# A helical minibinder against an archaeal DUF3368 protein

Our starting design was an 88-residue, three-helix minibinder that lay with its first helix along the target, an archaeal DUF3368 domain-containing protein.

Target sequence: MRILIDSSTLIALAKIGELGILKRIFGTIHITTKIKDEILKSDSPEEEIIKEALDTWIQVLDFKGEPVELRKYGLDLGEASLFLVASSNDRLIINESNARRFAESKGLRYTGLIGLLVAAVKTNKIPNEGAIEILNKLAKGDFRISSDLYIWARTEITKSNT

Starting binder: DEDTENLIEMYDIMQEMMEAMDEEVEKVKKKNKKITKDVLEKIYNDILSYKKDFFEKFKKDEGKKFLYKELKKQSKKFLKNYEKKYGV

Here is the predicted structure of the unmutated complex.
């Protein structure tokens, strides 16, 4: 099963220095050539962290078709490129409501970053305290988390496994 | 592995339901309407209906039956927490 990730998830985790949790949870993740190009054109501090991962544990997929044709569904070009390569055996890590609705309409598996973080704690991939730190760093940055979602995630992370 | 994927699915459904609830509550607020118990219950039931196929998938799979029970438990707490938040 391939794990396909959008640029916003990679950038958000790289900005807080926690890109490595994806390797810990999944081992290998996949992006498209479109997403790679978008990230490398940003000229941002997190670009170097992502470049190092691209040499080792992030795989790049080529795609066929025109991402621009999917923008009518409210998808950006990076997201559209993921859907051009995705199959029923893949799981997409996507957070935007339009992208999640499109994935559901195509019968594709998808997961948001916050739900993934909680699940990683419950499966002992990440310790509770580390996950709280990641959640707090995400909430302070550009990643959108509602107060209710933050409270729920924090509660589930700190809850005993019994 | 299988346990990780099952928990990912369960917690993602909870995330989606909370985000959908937040969006629909904001639409009601933009119309200058009060957030009542009936409004919250209608939104919640609409969200459950939309996610019915996911709930049935867990219910029918013997290996996922405990996830179905936890998902039901979380869904009931979810509605109760919103009713408490709005004092209804």
């Amino acid at each position: 099963m391939r794990i396909l990730i959008d640029s916003s998830t990679l950038i958000a985790l790289a900005k807080i220095g926690e890109l490595g949790i994806l390797k810990r949870i999944f081992g290998t993740i996949h992006i498209t050539t479109k997403i790679k190009d978008e990230i490398l054109k940003s000229d941002s501090p997190e670009e170097e962290i992502i470049k190092e991962a691209l040499d080792t544990w992030i795989q790049v997929l080529d795609f066929k078709g025109e991402p621009v044709e999917l923008r009518k569904y409210g998808l950006d070009l990076g997201e559209a490129s993921l859907f051009l390569v995705a199959s029923s055996n893949d799981r997409l890590i996507i957070n935007e409501s339009n992208a999640r609705r499109f994935a559901e309409s195509k019968g594709l598996r998808y997961t948001g970053l916050i739900g993934l973080l909680v699940a990683a704690v419950k499966t002992n991939k990440i310790p509770n305290e580390g996950a709280i730190e990641i959640l707090n760093k995400l909430a302070k940055g550009d990643f959108r988390i509602s107060s209710d979602l933050y409270i729920w995630a924090r509660t589930e992370i700190t809850k005993s496994n019994t | 592995d299988e346990d990780t994927e099952n928990l990912i699915e369960m917690y993602d459904i909870m995330q989606e339901m909370m985000e959908a609830m937040d969006e629909e509550v904001e639409k009601v607020k933009k119309k200058n309407k009060k957030i009542t118990k009936d409004v919250l219950e209608k939104i919640y039931n609409d969200i459950l209906s939309y996610k019915k196929d996911f709930f049935e998938k867990f219910k029918k799979d013997e290996g996922k039956k405990f996830l179905y029970k936890e998902l039901k438990k979380q869904s009931k707490k979810f509605l109760k927490n919103y009713e408490k938040k709005y004092g209804v």

That helix ran from the target's Thr123 past Arg100 to Leu149 and Trp152, while the other helices added mostly polar contacts. Every structure and effect here came from computation, and none was confirmed by experiment. Each candidate carried mutations in the binder and was compared with the baseline, the best design up to that point.

## Met18Ile

Met18Ile was predicted to strengthen binding greatly, and it became the baseline. Methionine had rested against the target's Leu149 and Trp152; isoleucine kept these and also reached Asp148. A stiffer, branched side chain probably suited this hydrophobic patch, even though the binder's Lys51 lost its hydrogen bond to target Tyr110.

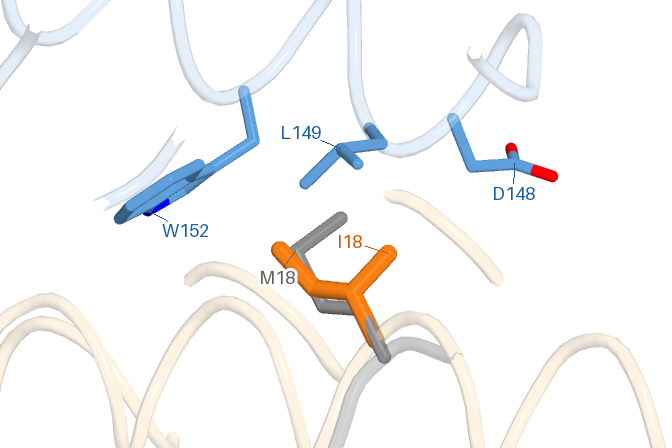
Met18Ile, with the old side chain in gray, the new one in orange, and the target's Asp148, Leu149 and Trp152 in blue. Each close-up shows one of several predicted models, with close polar atoms joined by dashes; the discussion ignores those that don't recur across predictions.

## Glu19Arg

The Glu19Arg variant seemed, in the model, to bind far less strongly than the baseline. Arginine gave up glutamate's contact with target Leu149 and hydrogen-bonded to the backbone of Asn95. It also brought positive charge near the target's Arg100, a likely source of repulsion.

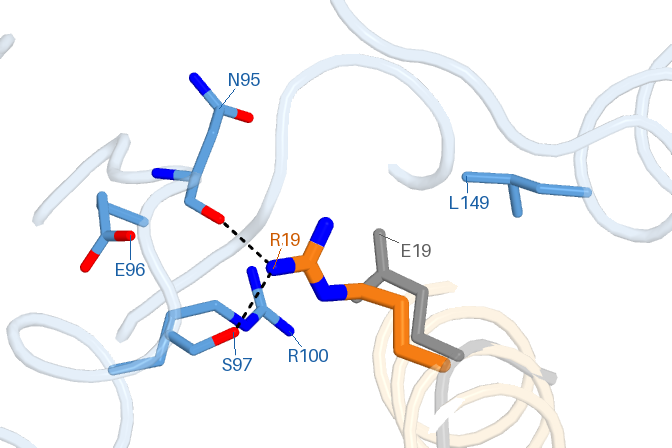
Glu19Arg near the target's Asn95, Arg100 and Leu149.

## Lys51Arg/Gln74His

Lys51Arg/Gln74His amounted to a predicted setback. Arginine preserved the salt bridge to target Glu104. Histidine kept glutamine's hydrogen bond to target Glu156 but lost the one to Trp152, and the binder's Glu16 lost its salt bridge to Arg100. Either mutation could have been responsible.

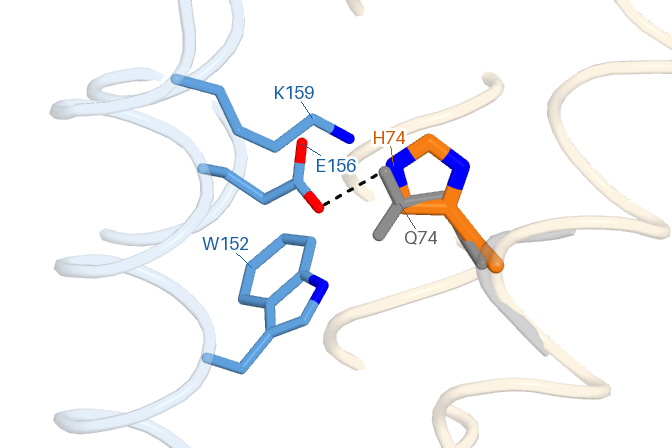
Gln74His with the target's Trp152, Glu156 and Lys159.

## Leu7Ile/Tyr68Lys

Leu7Ile/Tyr68Lys strengthened predicted binding, and both mutations joined Ile18 in the baseline. Leucine had touched the target's Thr123, and isoleucine added Ala119, while position 68 stayed off the interface. The binder's Lys51 also regained its hydrogen bond to Tyr110. A snugger fit at position 7 was plausible, but the pair was never separated.

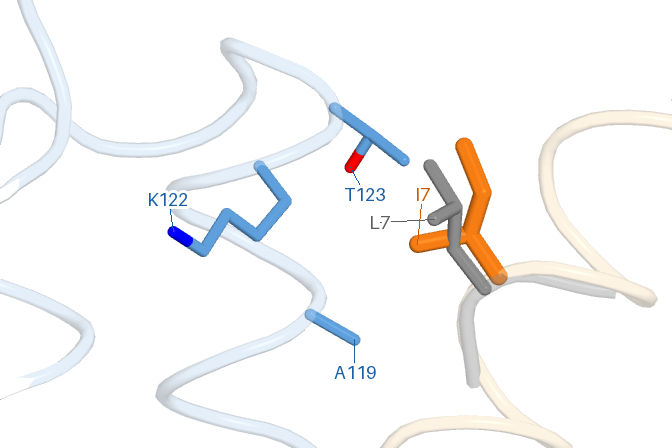
Leu7Ile beside the target's Ala119, Lys122 and Thr123.

## Glu16Asp/Ala20Asp

With Glu16Asp/Ala20Asp, the model suggested weaker binding than the baseline's. The shorter Asp16 still bridged to target Arg100 and gained a hydrogen bond to Tyr110, but sat near the negative Glu104. Position 20 made no lasting contact either way. New salt bridges from the binder's Glu19 and Glu23 to Arg100 and Arg101 evidently did not compensate.

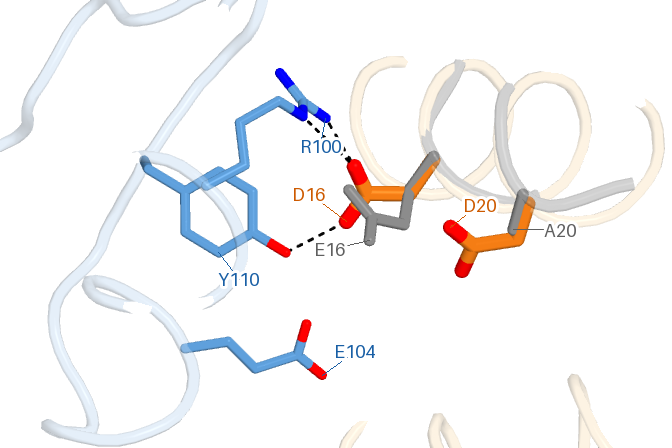
Glu16Asp/Ala20Asp with the target's Arg100, Glu104 and Tyr110.

## Glu16Asp/Glu19Asn

The computed verdict on Glu16Asp/Glu19Asn was a step backward. Asp16 held the salt bridge to target Arg100 but traded packing against Tyr110 for a hydrogen bond. Asn19 only grazed the target's Ser146 and Leu149, where glutamate had leaned on Leu149. Shortening these side chains may have loosened the fit.

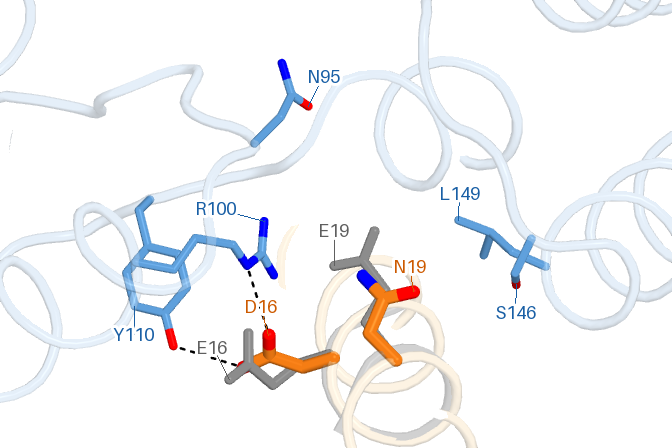
Glu16Asp/Glu19Asn with the target's Arg100, Tyr110, Ser146 and Leu149.

## Tyr82Leu

Tyr82Leu left predicted binding about where it was, so tyrosine stayed. Leucine scarcely reached target Asp148, which the ring had lain against, but the binder's Phe78 picked up that contact, perhaps making up the difference.

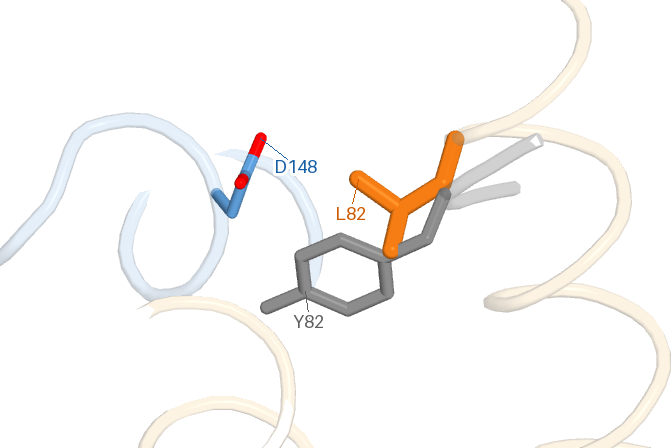
Tyr82Leu next to the target's Asp148.

## Thr4Glu/Asp22His

The Thr4Glu/Asp22His variant appeared to bind less strongly than the modelled baseline. Threonine had only brushed target Thr123; glutamate settled against it and formed a salt bridge with Lys125. His22 still touched target Ser146 but lost aspartate's hydrogen bond to it, along with the contact to Asp148.

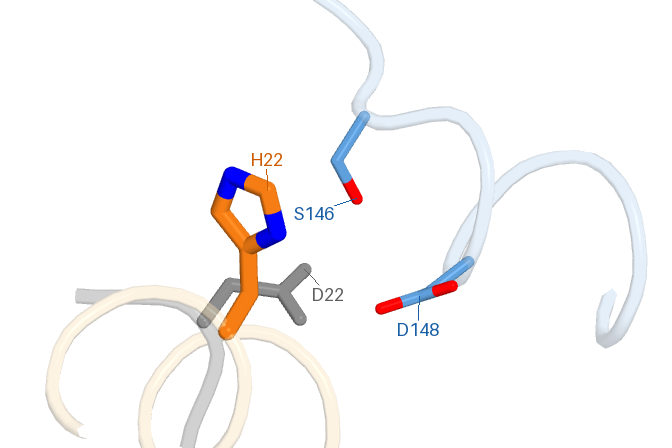
Asp22His from the paired mutation, with the target's Ser146 and Asp148.

## Asp22His

Asp22His alone was also a predicted setback, so it could account for the previous result. Histidine removed a negative charge near target Asp148, which might have helped, but it hardly touched that residue and lost the hydrogen bond to Ser146. That bond apparently mattered more than the repulsion.

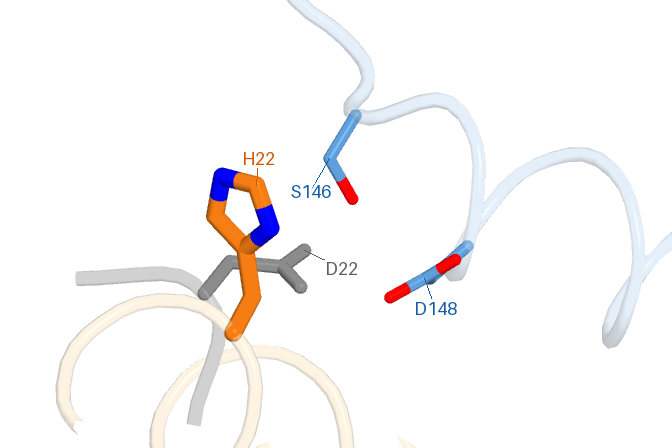
Asp22His alone, with the target's Ser146 and Asp148.

## Phe55Leu

Phe55Leu was computed to weaken binding. Neither side chain kept contact with the target, yet the binder's Gln15 and Lys51 lost hydrogen bonds to the Ile114 backbone and Tyr110, respectively. The smaller residue may have altered packing within the binder.

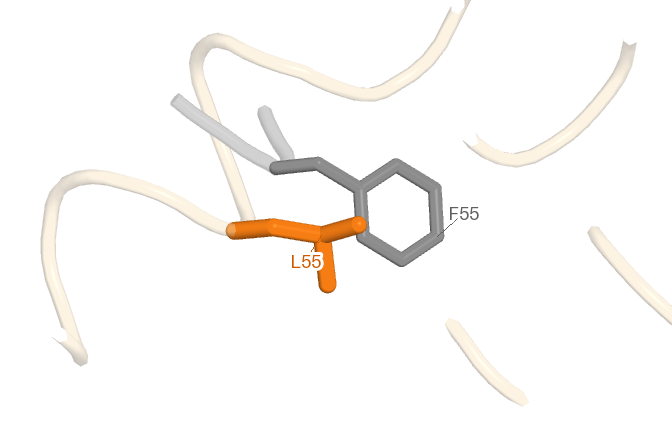
Phe55Leu, with no target residue near enough to draw.

## Asp1Ser/Asp22His

The model suggested that Asp1Ser/Asp22His bound less strongly than the baseline. Position 1 was clear of the target before and after, and His22 now had no persistent contact. Once more, the missing hydrogen bond to target Ser146 was a likely cause.

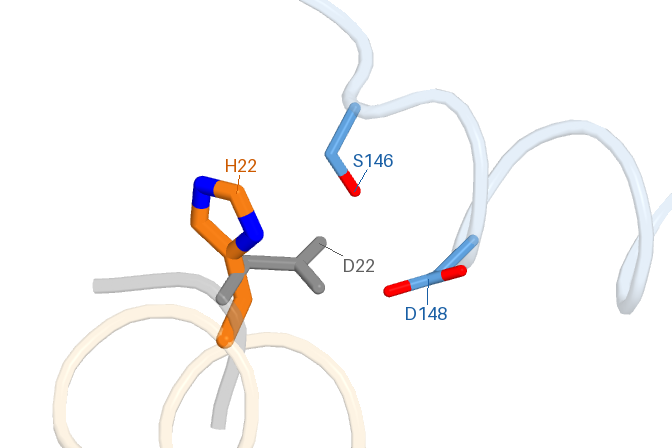
Asp22His from the pairing with Asp1Ser, with the target's Ser146 and Asp148.

## Tyr11Ala/Met14Val

Tyr11Ala/Met14Val was a large predicted setback. Tyrosine had spread across the target's Val118, Ala119, Lys122 and Trp152, whereas alanine reached only Gly115. Valine kept methionine's contact with Trp152. Removing the ring probably left a hollow in the interface, although valine may have shared the blame.

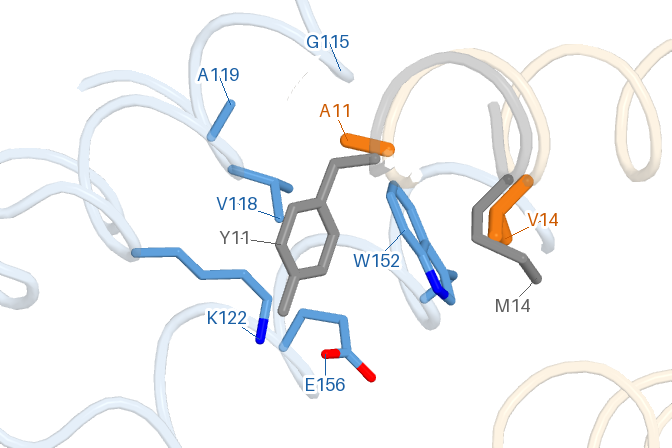
Tyr11Ala/Met14Val with the target's Val118, Ala119, Lys122 and Trp152.

## Glu70Arg

Glu70Arg weakened predicted binding. Glutamate had sat near the target's negative Glu156, but arginine ended up near the positive Lys122. Reversing the charge seemed to exchange one repulsion for another, which did not fully explain the decline.

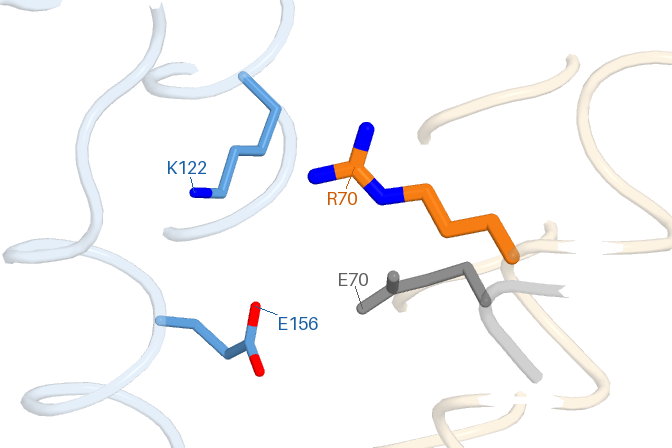
Glu70Arg with the target's Lys122 and Glu156.

## Glu70Leu/Lys85Leu

By the model's account, Glu70Leu/Lys85Leu bound far less strongly than the baseline. Neither leucine engaged the target. The charge conflict with target Glu156 disappeared, but so did Lys85's packing and salt bridge with Asp148, and the binder's Gln74 lost its hydrogen bonds to Trp152 and Glu156. The third helix had probably lost its polar anchors.

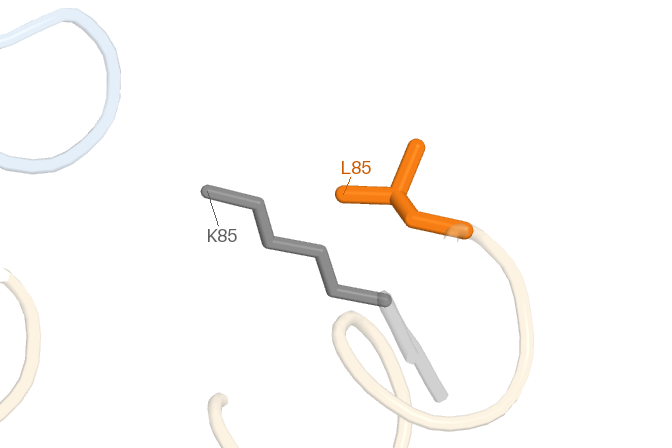
Lys85Leu, with the old binder laid onto the new pose and no target residue near enough to draw.

## Thr4Glu

Thr4Glu alone came out as a neutral change in the prediction and was not kept. It replaced a faint contact with target Thr123 by a salt bridge to Lys125. Such pairs often gain little at the rim of an interface, where water competes for both charges.

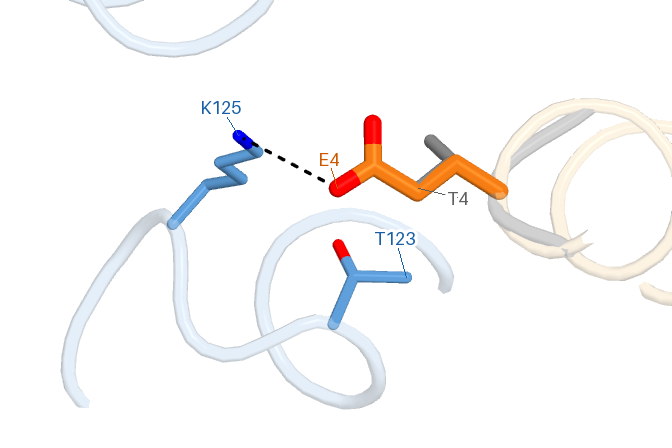
Thr4Glu with the target's Thr123 and Lys125.

## Met14Tyr/Glu19Tyr

Met14Tyr/Glu19Tyr was predicted to weaken binding sharply. The tyrosines met the same target residues as their predecessors, Trp152 and Leu149, while the binder's Gln15 lost its hydrogen bond to the Ile114 backbone. The rings may have been too bulky, but the contacts did not settle the matter.

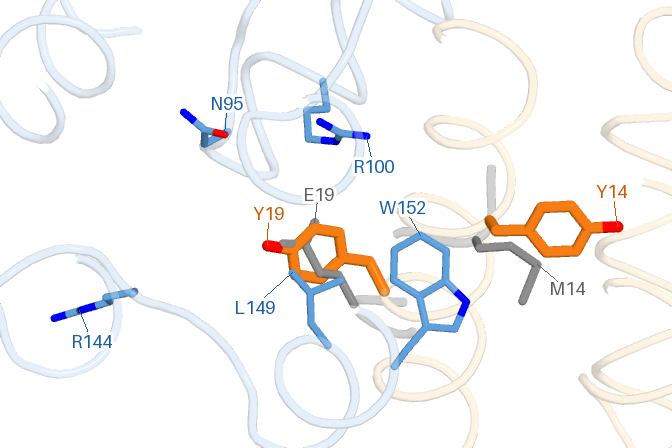
Met14Tyr/Glu19Tyr with the target's Arg100, Leu149 and Trp152.

## Ile7Leu/Glu16Ile

The Ile7Leu/Glu16Ile variant seemed, computationally, to bind much less strongly than the baseline. Restoring leucine kept target Thr123 but gave up Ala119. Ile16 still lay against target Tyr110 but could not form a salt bridge with Arg100, which paired with the binder's Glu19 instead. Both losses may have contributed.

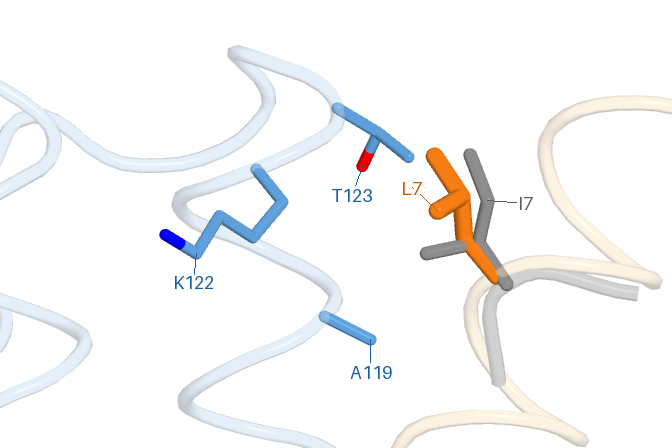
Ile7Leu with the target's Ala119, Lys122 and Thr123.

## Thr4Trp

Thr4Trp was predicted to be neutral, and threonine stayed. Where threonine had skimmed target Thr123, tryptophan covered Ile25, Phe26, Leu116, Ala119, Ala120, Thr123 and Lys125. The contacts did not explain why so much added packing brought no clear gain.

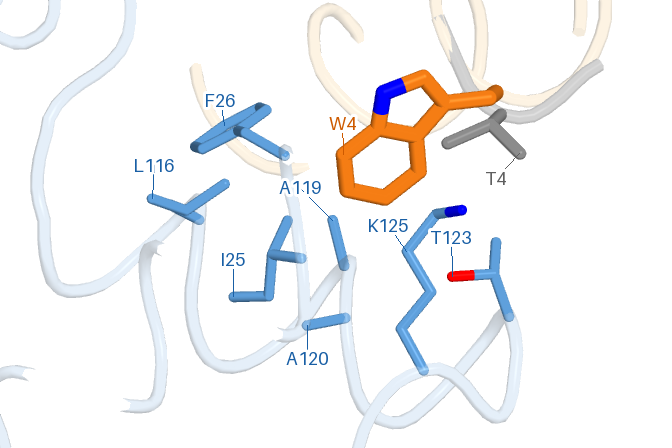
Thr4Trp with the target's Ile25, Phe26, Leu116, Ala119, Thr123 and Lys125.

## What this target wants from a binder

The best design was Leu7Ile/Met18Ile/Tyr68Lys, predicted to bind far better than the start, with a confidently modelled interface.

Final binder: DEDTENIIEMYDIMQEMIEAMDEEVEKVKKKNKKITKDVLEKIYNDILSYKKDFFEKFKKDEGKKFLKKELKKQSKKFLKNYEKKYGV

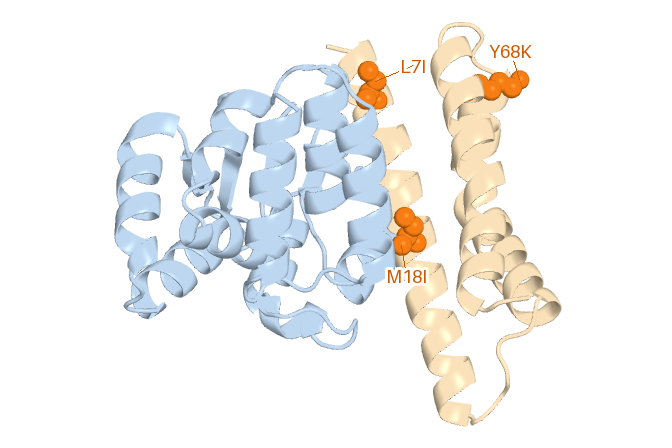
The final complex, with the target in pale blue, the binder in pale orange, and the side chains that differ from the start as orange spheres.

The predictions favored a first helix with a closely fitting hydrophobic face. The clearest preference was for the binder's Ile18 against target Leu149 and Trp152. They also favored Tyr11's ring over target Val118, Ala119 and Trp152, with Met14 beside it and Ile7 against Ala119 and Thr123, though these were tested only in paired mutations. The binder's Ile8, Asp12 and Gln15 were central too, but never varied.

Around this core, the predictions favored keeping the binder's polar side chains: Glu16 for target Arg100, Glu19 along Leu149, Asp22 for Ser146, Gln74 for Trp152 and Glu156, and Lys85 for Asp148. Of these, only positions 19 and 22 were tested alone. Binder positions 4 and 82 tolerated the changes tried without benefiting.

The predictions argued against positive charge near the target's Arg100 or Lys122, against sacrificing a hydrogen bond to relieve a repulsion, and against shrinking the binder's Phe55, even though it lay off the interface. Extra contacts or salt bridges did not by themselves improve predicted binding.